Student: Which surface of the target does this nanobody cover? The target is a DNA alkylation repair enzyme from Actinomycetes, possibly just one domain of it.

Target sequence: MTNSTQEIQQDLEDLSGHTILAVNEKHGDDHSVNLTKLRAVAKQLKKNHPLALELWATGDSNARLLALLIARTKEFSATELDTMLRESRTPKVRDWLVNYHVKNPRTLSSCAGTGSGRWTRM

Starting nanobody: QVQLVETGGGLVQAGGSLRLSCAASGSGSIVIVMGWFRQAPGKEREFVATINWYRGTIYYADSVKGRFTISRDNGKNMVYLQMHSLKPEDTAIYYCAAKVVDLGRGISLVLYWGQGTQVTVSS

In silico complex, binder last:
Amino acid sequence: MTNSTQEIQQDLEDLSGHTILAVNEKHGDDHSVNLTKLRAVAKQLKKNHPLALELWATGDSNARLLALLIARTKEFSATELDTMLRESRTPKVRDWLVNYHVKNPRTLSSCAGTGSGRWTRM
Amino acid sequence: QVQLVETGGGLVQAGGSLRLSCAASGSGSIVIVMGWFRQAPGKEREFVATINWYRGTIYYADSVKGRFTISRDNGKNMVYLQMHSLKPEDTAIYYCAAKVVDLGRGISLVLYWGQGTQVTVSS
Repeated sequence: MTNSTQEIQQDLEDLSGHTILAVNEKHGDDHSVNLTKLRAVAKQLKKNHPLALELWATGDSNARLLALLIARTKEFSATELDTMLRESRTPKVRDWLVNYHVKNPRTLSSCAGTGSGRWTRM
Repeated sequence: QVQLVETGGGLVQAGGSLRLSCAASGSGSIVIVMGWFRQAPGKEREFVATINWYRGTIYYADSVKGRFTISRDNGKNMVYLQMHSLKPEDTAIYYCAAKVVDLGRGISLVLYWGQGTQVTVSS
């Protein structure tokens, strides 16, 4: 029996959320809730830009936060970032989009030659 | 919530072929991995094949490599297991499984299983 068989089965079973849900009970902020859980999910998914775009497209704020954690900054175009800024519906989603991807040195470097007006504050 | 519905199991002669299908249905969820596992009488459930939806990665158990092919429908909610050159030791209950990002409770990764379909390979 190979370790890869057990590891693949274990990966499928461990991601039922049982361990993650037991990690942290109380923060006092139930709605923005489970940032520890959200980050744990992102860690297990790893970077995955196509999935990030699919999560963003759902319109769900928590799905969008997850999308921003697993997206690859270099794979965003300036047009995509502008569209996503306009679609952002909550301050937290907009803040994460700006801080993780719009202000990222890699993004700023790649967008420096495209003009300043495309990065207006929203 | 995701529901998995399997079809295609049955009785087949050794050397024959079967094609299993699994449809994933539900709202508020994004499928990221689907696959097949099997459990033979007296044995533990074992991995057969998986396909990662967004990475495109496919894995097979050594015991089925070259004989089984996993594939997906371009419509996004179907996975297939094409089985060729079936042997009596392939006799098992075959389970579809899906790893899903479930949006209904904030965000979680959830594993769903189908009810299983019997495959019996006679000599």

Tutor: It covers a largely helical surface with a hydrophobic stretch formed by target Leu38, Val41, Leu45, Leu51 and Leu55. The CDR loops meet this stretch, while the framework rests near the target's N-terminus. Numbering is sequential along each chain, without an antibody scheme. All structures and outcomes here are computed predictions, so experiments might disagree.

Student: What happens with I32Y, V101I and I107V?

Tutor: Ile32 in CDR1 touches target Leu51. In CDR3, Val101 meets target Leu45, while Ile107 contacts target Leu38, Val41, Asn62 and Ala63 and makes a backbone hydrogen bond to Lys37. Predicted binding is improved, making this the best design so far. In a shifted pose, Tyr32 meets target Leu45, Ile101 spans target Leu45, Leu51 and Leu55, and Val107 keeps target Leu38 and Asn62. Binder Tyr59 leaves target Ile8. Isoleucine's extra carbon may fill the leucine patch better, but no swap is isolated.

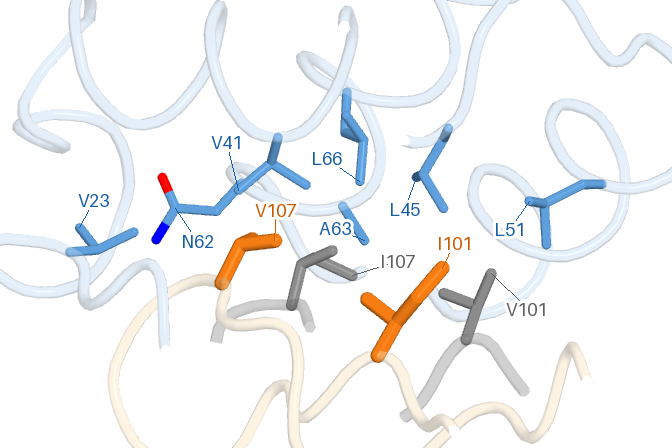
I107V and V101I near target Val41, Leu45, Leu51 and Asn62, with old side chains gray, new ones orange and target residues blue. Dashes in these pictures mark polar contacts in a single prediction; the text goes by what most predictions agree on, which may be fewer bonds.

Student: Building on that, what about Y54H, I101V, S108A and V110P?

Tutor: Tyr54 in CDR2 lies against target Pro50, Leu51 and Glu54, and Ile101 covers the leucine patch. In CDR3, Ser108 grazes target Ile20, Leu21 and Ala22, and Val110 grazes that same Ile20. The predicted effect is strongly negative. No reliable pose emerges, so contacts cannot explain the loss.

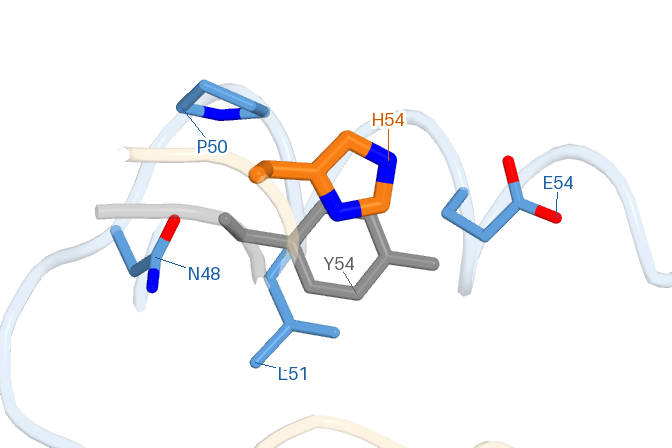
Y54H laid onto the earlier pose, beside target Pro50, Leu51 and Glu54.

Student: And W53F?

Tutor: Trp53 in CDR2 has no stable target contact. Predicted binding is essentially unchanged, so tryptophan stays. Phe53 also finds no partner, which probably explains the tolerance. Binder Asn52 and Thr57 gain hydrogen bonds to target Asp11 without evident benefit.

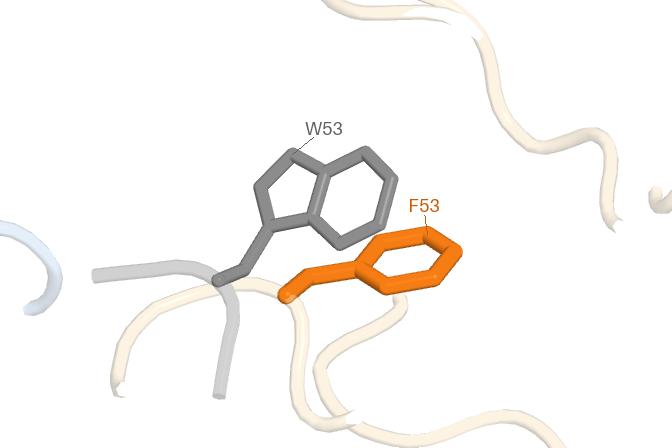
W53F, with no target residue close enough to draw.

Student: How does the combination Y54H, I101V, R105G and L111N fare?

Tutor: Tyr54 sits on target Pro50, Leu51 and Glu54, and Ile101 on the leucine patch. In CDR3, Arg105 brushes target Val23 and Glu25, and Leu111 contacts target Leu15 and Ser16. The predicted effect is roughly neutral, and nothing is kept. The pose shifts, returning binder Tyr59 to target Ile8. His54 retains target Pro50 and Leu51 and hydrogen bonds to Glu54. Val101 and Asn111 make only faint contacts, and Gly105 has no steady one. Gains and losses may cancel.

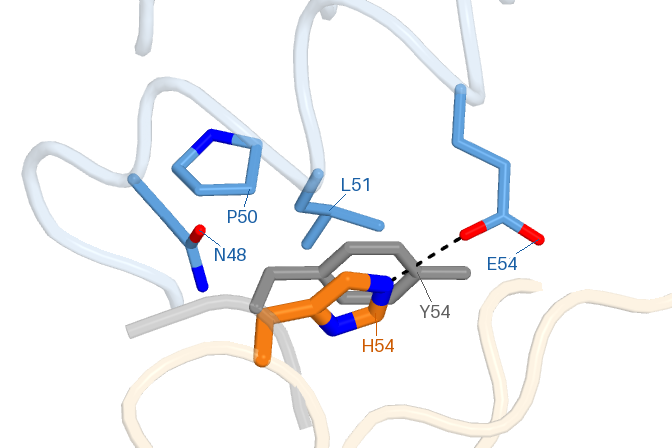
Y54H beside target Asn48, Pro50, Leu51 and Glu54.

Student: What does V33T do?

Tutor: Val33 in CDR1 rests on target Leu15. The swap leaves predicted binding about the same and is set aside. Threonine keeps that contact, probably because its branched shape resembles valine's.

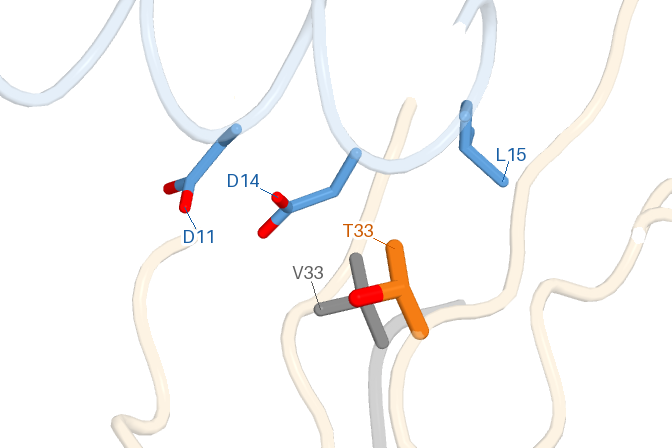
V33T near target Asp11, Asp14 and Leu15.

Student: What about R55Y?

Tutor: Arg55 in CDR2 hydrogen bonds to the target backbone at Leu45 and Lys47. Predicted binding is sharply reduced. The nanobody adopts a different pose, with Tyr55 against target Asn48 and Pro50. Arginine's long, flexible side chain suits donating hydrogen bonds to backbone carbonyls, and tyrosine apparently cannot replace that anchor.

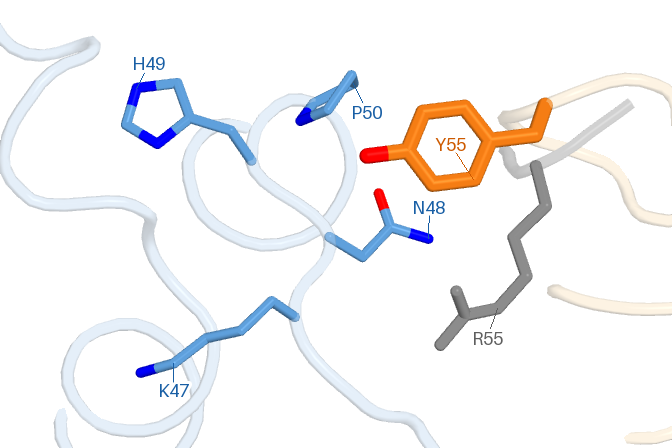
R55Y near target Lys47, Asn48 and Pro50, with the old binder laid onto the new pose.

Student: And reversing an earlier swap with Y32I?

Tutor: Tyr32 contacts target Leu45. Predicted binding is practically unchanged, so tyrosine remains. Ile32 touches target Leu45 and Leu51, binder Val33 and Asn52 gain contacts with target Asp11, and Arg55 loses its bond to target Leu45. Either side chain seems adequate, suggesting that the earlier gain owes more to the CDR3 swaps.

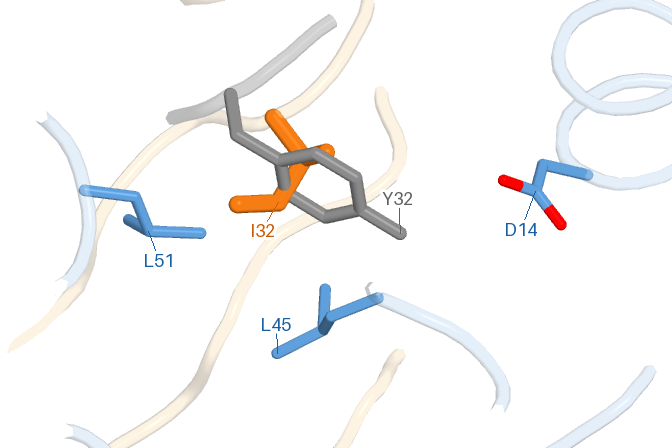
Y32I near target Asp14, Leu45 and Leu51.

Student: What comes of R55D, I101V and R105G?

Tutor: Arg55 holds the target backbone, Ile101 spans the leucine patch, and Arg105 skims target Val23 and Glu25. Here the predicted effect is negative. In a shifted pose, Asp55 has no lasting contact, Val101 keeps only target Leu45, and Gly105 grazes target Ser32. Tyr54 gains contact with target Asn48 and a hydrogen bond to Glu54. The lost anchor and thinner packing may both contribute.

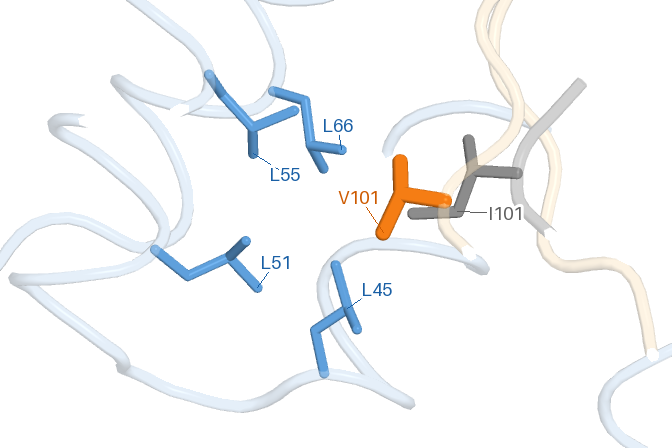
I101V among target Leu45, Leu51, Leu55 and Leu66.

Student: How about Y32R, R55Y, R105F and L109Y?

Tutor: Tyr32 and Arg55 both engage target Leu45, Arg55 also bonds to target Lys47, and Arg105 makes only glancing contacts. Leu109 in CDR3 nestles against target Val41, Gln44 and Leu45. Predicted binding is greatly reduced, with no dependable pose. R55Y is damaging alone and could suffice, so the other swaps cannot be judged.

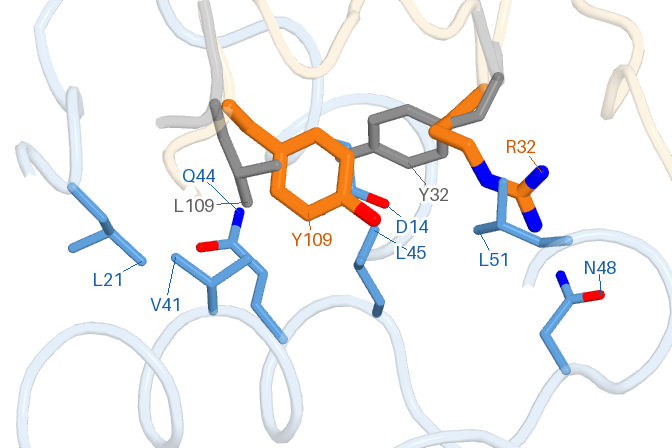
L109Y and Y32R laid onto the earlier pose, near target Val41, Gln44, Leu45 and Leu51.

Student: What about Y54P, I101V, V107I and V110A?

Tutor: Tyr54 and Ile101 cover the area around target Leu51, Val107 touches target Leu38 and Asn62, and Val110 brushes target Ile20. This design has a large negative predicted effect and cannot be placed confidently. Proline removes an aromatic ring and constrains the backbone, a plausible but unisolated cause.

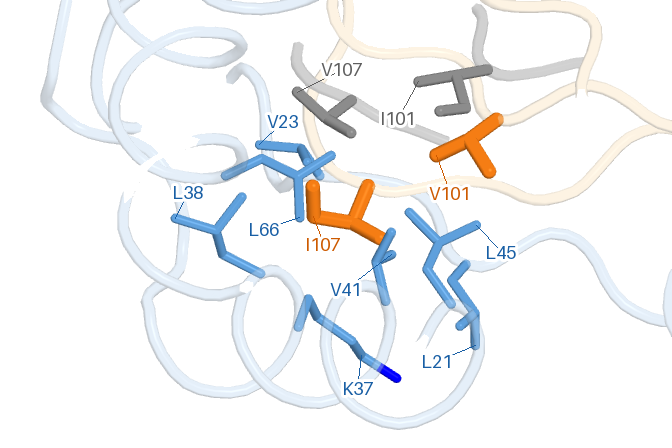
V107I and I101V laid onto the earlier pose, near target Leu38, Val41 and Leu45.

Student: And Y54E, I101T, R105L and S108Y?

Tutor: Tyr54 meets target Pro50, Leu51 and Glu54, Ile101 meets the leucine patch, and binder Arg105 and Ser108 make light contacts. Predicted binding is much reduced, and the pose is uncertain. Glutamate might repel target Glu54, and polar threonine might suit the leucines poorly.

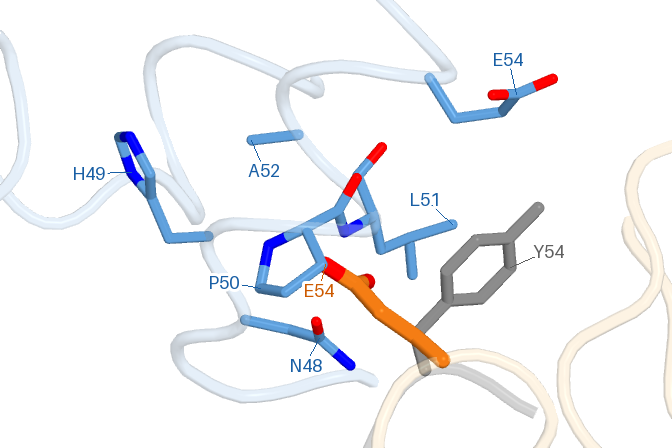
Y54E laid onto the earlier pose, beside target Pro50, Leu51 and Glu54.

Student: What do Y54K, R105Q and L109F give?

Tutor: Tyr54 lies over the target's Pro50 area, Arg105 skims target Val23 and Glu25, and Leu109 fits against target Val41, Gln44 and Leu45. The predicted effect is severely negative, without a trustworthy pose. Losing the tyrosine ring or crowding the leucine's site could be responsible.

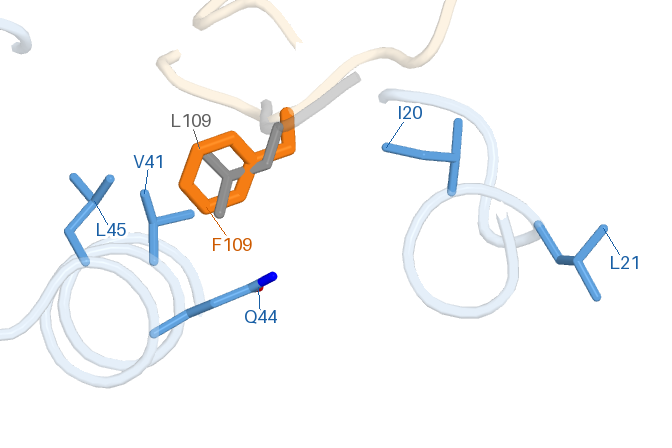
L109F near target Val41, Gln44 and Leu45.

Student: What does Y54R do alone?

Tutor: Tyr54 contacts target Pro50, Leu51 and Glu54. Predicted binding is strongly reduced, even though Arg54 still touches target Pro50 and Leu51 and forms a salt bridge with Glu54. Those contacts do not explain the loss. Since histidine is tolerated in one combination, a flat ring may matter more here than complementary charge.

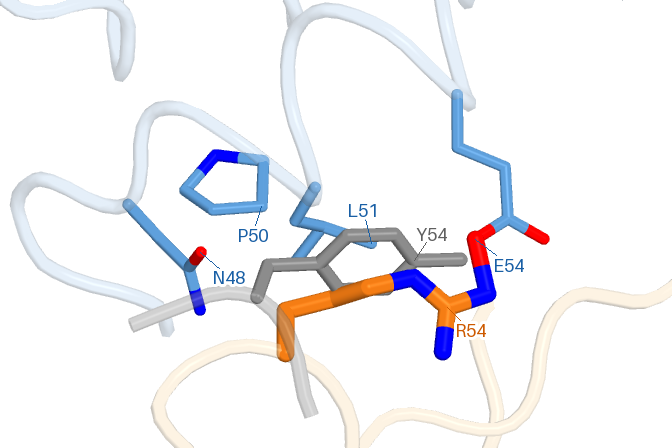
Y54R beside target Asn48, Pro50, Leu51 and Glu54.

Student: And L111N alone?

Tutor: Leu111 leans on target Leu15 and Ser16. The predicted effect is positive, and this becomes the best design so far. The pose shifts, and Asn111 hydrogen bonds to the backbone of target Asp14. A polar amide may suit this edge in this pose; in the earlier combination containing L111N, that bond is absent.

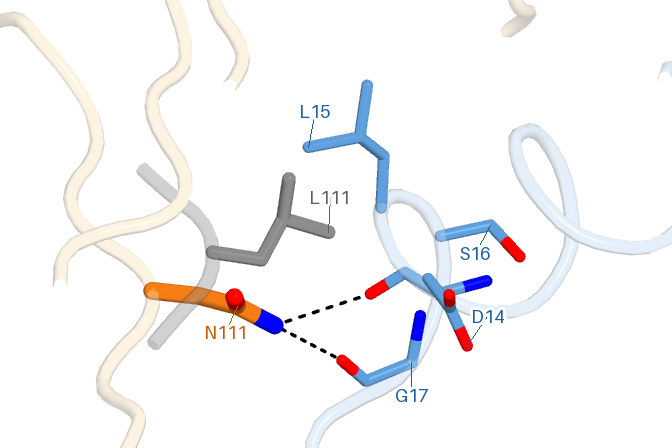
L111N near target Asp14, Leu15, Ser16 and Gly17.

Student: With Asn111 in place, what does G104R do?

Tutor: Gly104 in CDR3 has no consistent target contact. Predicted binding is virtually unchanged, so glycine stays. The pose shifts, but Arg104 finds no steady partner and probably faces solvent.

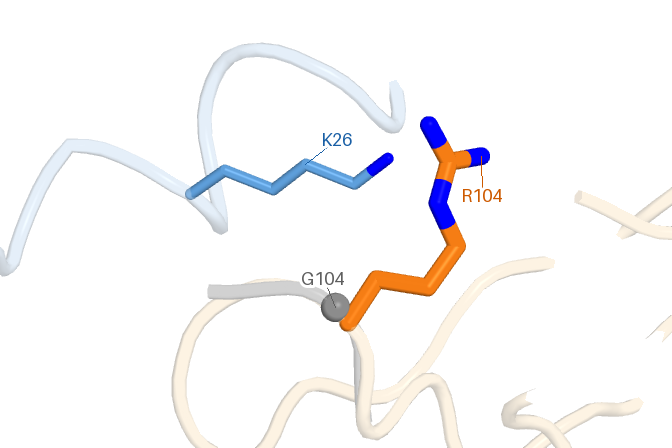
G104R near target Lys26.

Student: What about V33T, W53F and G104R together?

Tutor: Val33 now only grazes target Leu15, while Trp53 and Gly104 lack stable contacts. The predicted effect is about neutral, and the swaps are not kept. The pose moves, and none of the new side chains engages the target steadily, consistent with their neutrality as single swaps.

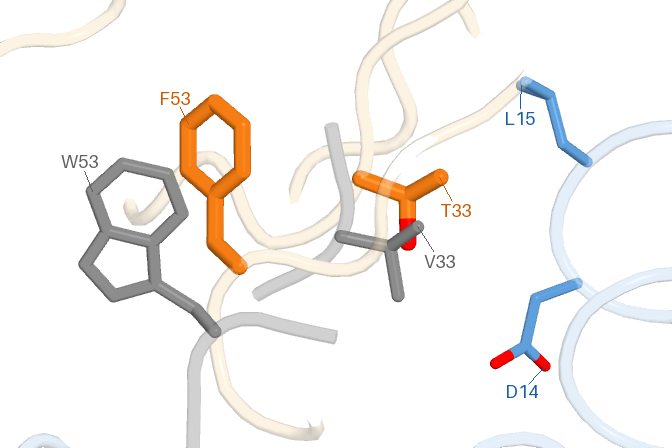
V33T and W53F with target Asp14 and Leu15.

Student: How does D102E fare?

Tutor: Asp102 in CDR3 has no persistent target partner. Predicted binding is effectively unchanged, so aspartate remains. Glu102 has no partner either. In a shifted pose, binder Val107 and Leu109 form backbone hydrogen bonds with target Val23 and Leu21, respectively, and Ser108 meets target Ala22. Additional contacts evidently need not improve a prediction.

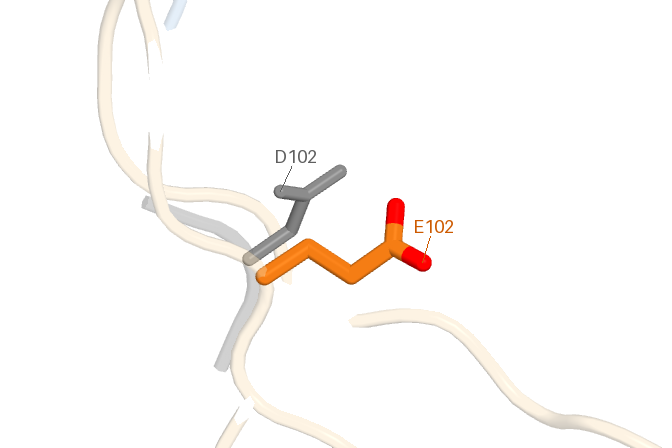
D102E, with no target residue near enough to show.

Student: And N52D, W53F, G104R and N111L?

Tutor: Asn52 in CDR2 brushes target Asn48, Trp53 and Gly104 lack steady contacts, and Asn111 bonds to the backbone of target Asp14. Predicted binding is improved, and all four swaps are kept. Asp52 still just brushes target Asn48, while Phe53, Arg104 and Leu111 have no stable contacts. The pose shifts, and binder Arg55 is no longer close to the like charge of target Arg72, which may relieve repulsion. Because W53F and G104R are neutral elsewhere, N52D is a candidate, but it is never isolated. Leucine's return suggests that the preference at binder position 111 depends on context.

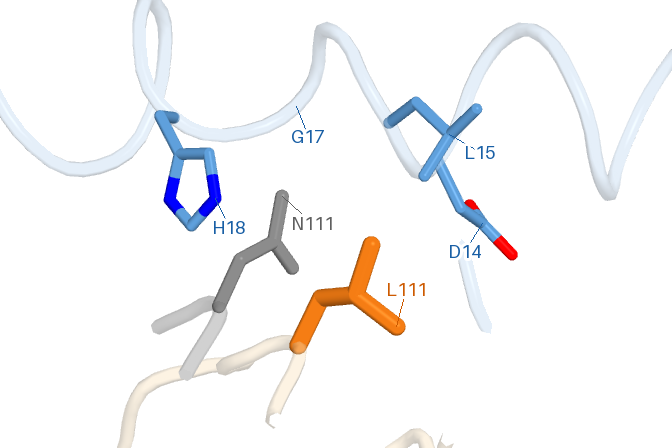
N111L near target Asp14, Leu15, Gly17 and His18.

Student: Which design is best overall?

Tutor: That last one, carrying I32Y, N52D, W53F, V101I, G104R and I107V. Its predicted binding is greatly improved over the start, and its interface is modelled confidently.

Final sequence: QVQLVETGGGLVQAGGSLRLSCAASGSGSIVYVMGWFRQAPGKEREFVATIDFYRGTIYYADSVKGRFTISRDNGKNMVYLQMHSLKPEDTAIYYCAAKVIDLRRGVSLVLYWGQGTQVTVSS

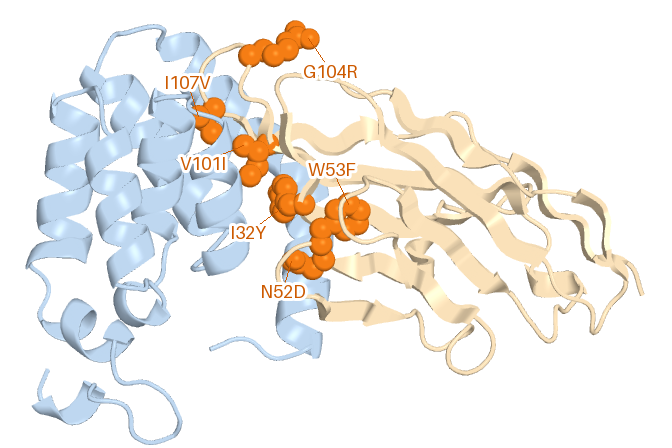
The whole final complex, with the target pale blue, the binder pale orange and side chains that differ from the start as orange spheres.

Student: So what does this target want from a binder?

Tutor: The predictions favor hydrophobic coverage of its helices. Binder Ile101 spans target Leu45, Leu51 and Leu55, supported by binder Ile30 and either tyrosine or isoleucine at position 32. Aliphatic side chains extend the cover: Leu103 on target Ala63, Val107 on target Leu38 and Asn62, and Leu109 on target Val41, Gln44 and Leu45, though none is tested alone.

The clearest preferences are in CDR2: tyrosine at 54 against target Pro50 and Leu51, and arginine at 55 to hydrogen bond with the target backbone. Binder positions 33, 53, 102 and 104 tolerate the swaps tried. The predictions favor avoiding charged residues or proline at binder position 54, even when a salt bridge forms, and keeping Arg55 rather than trading it for tyrosine or aspartate.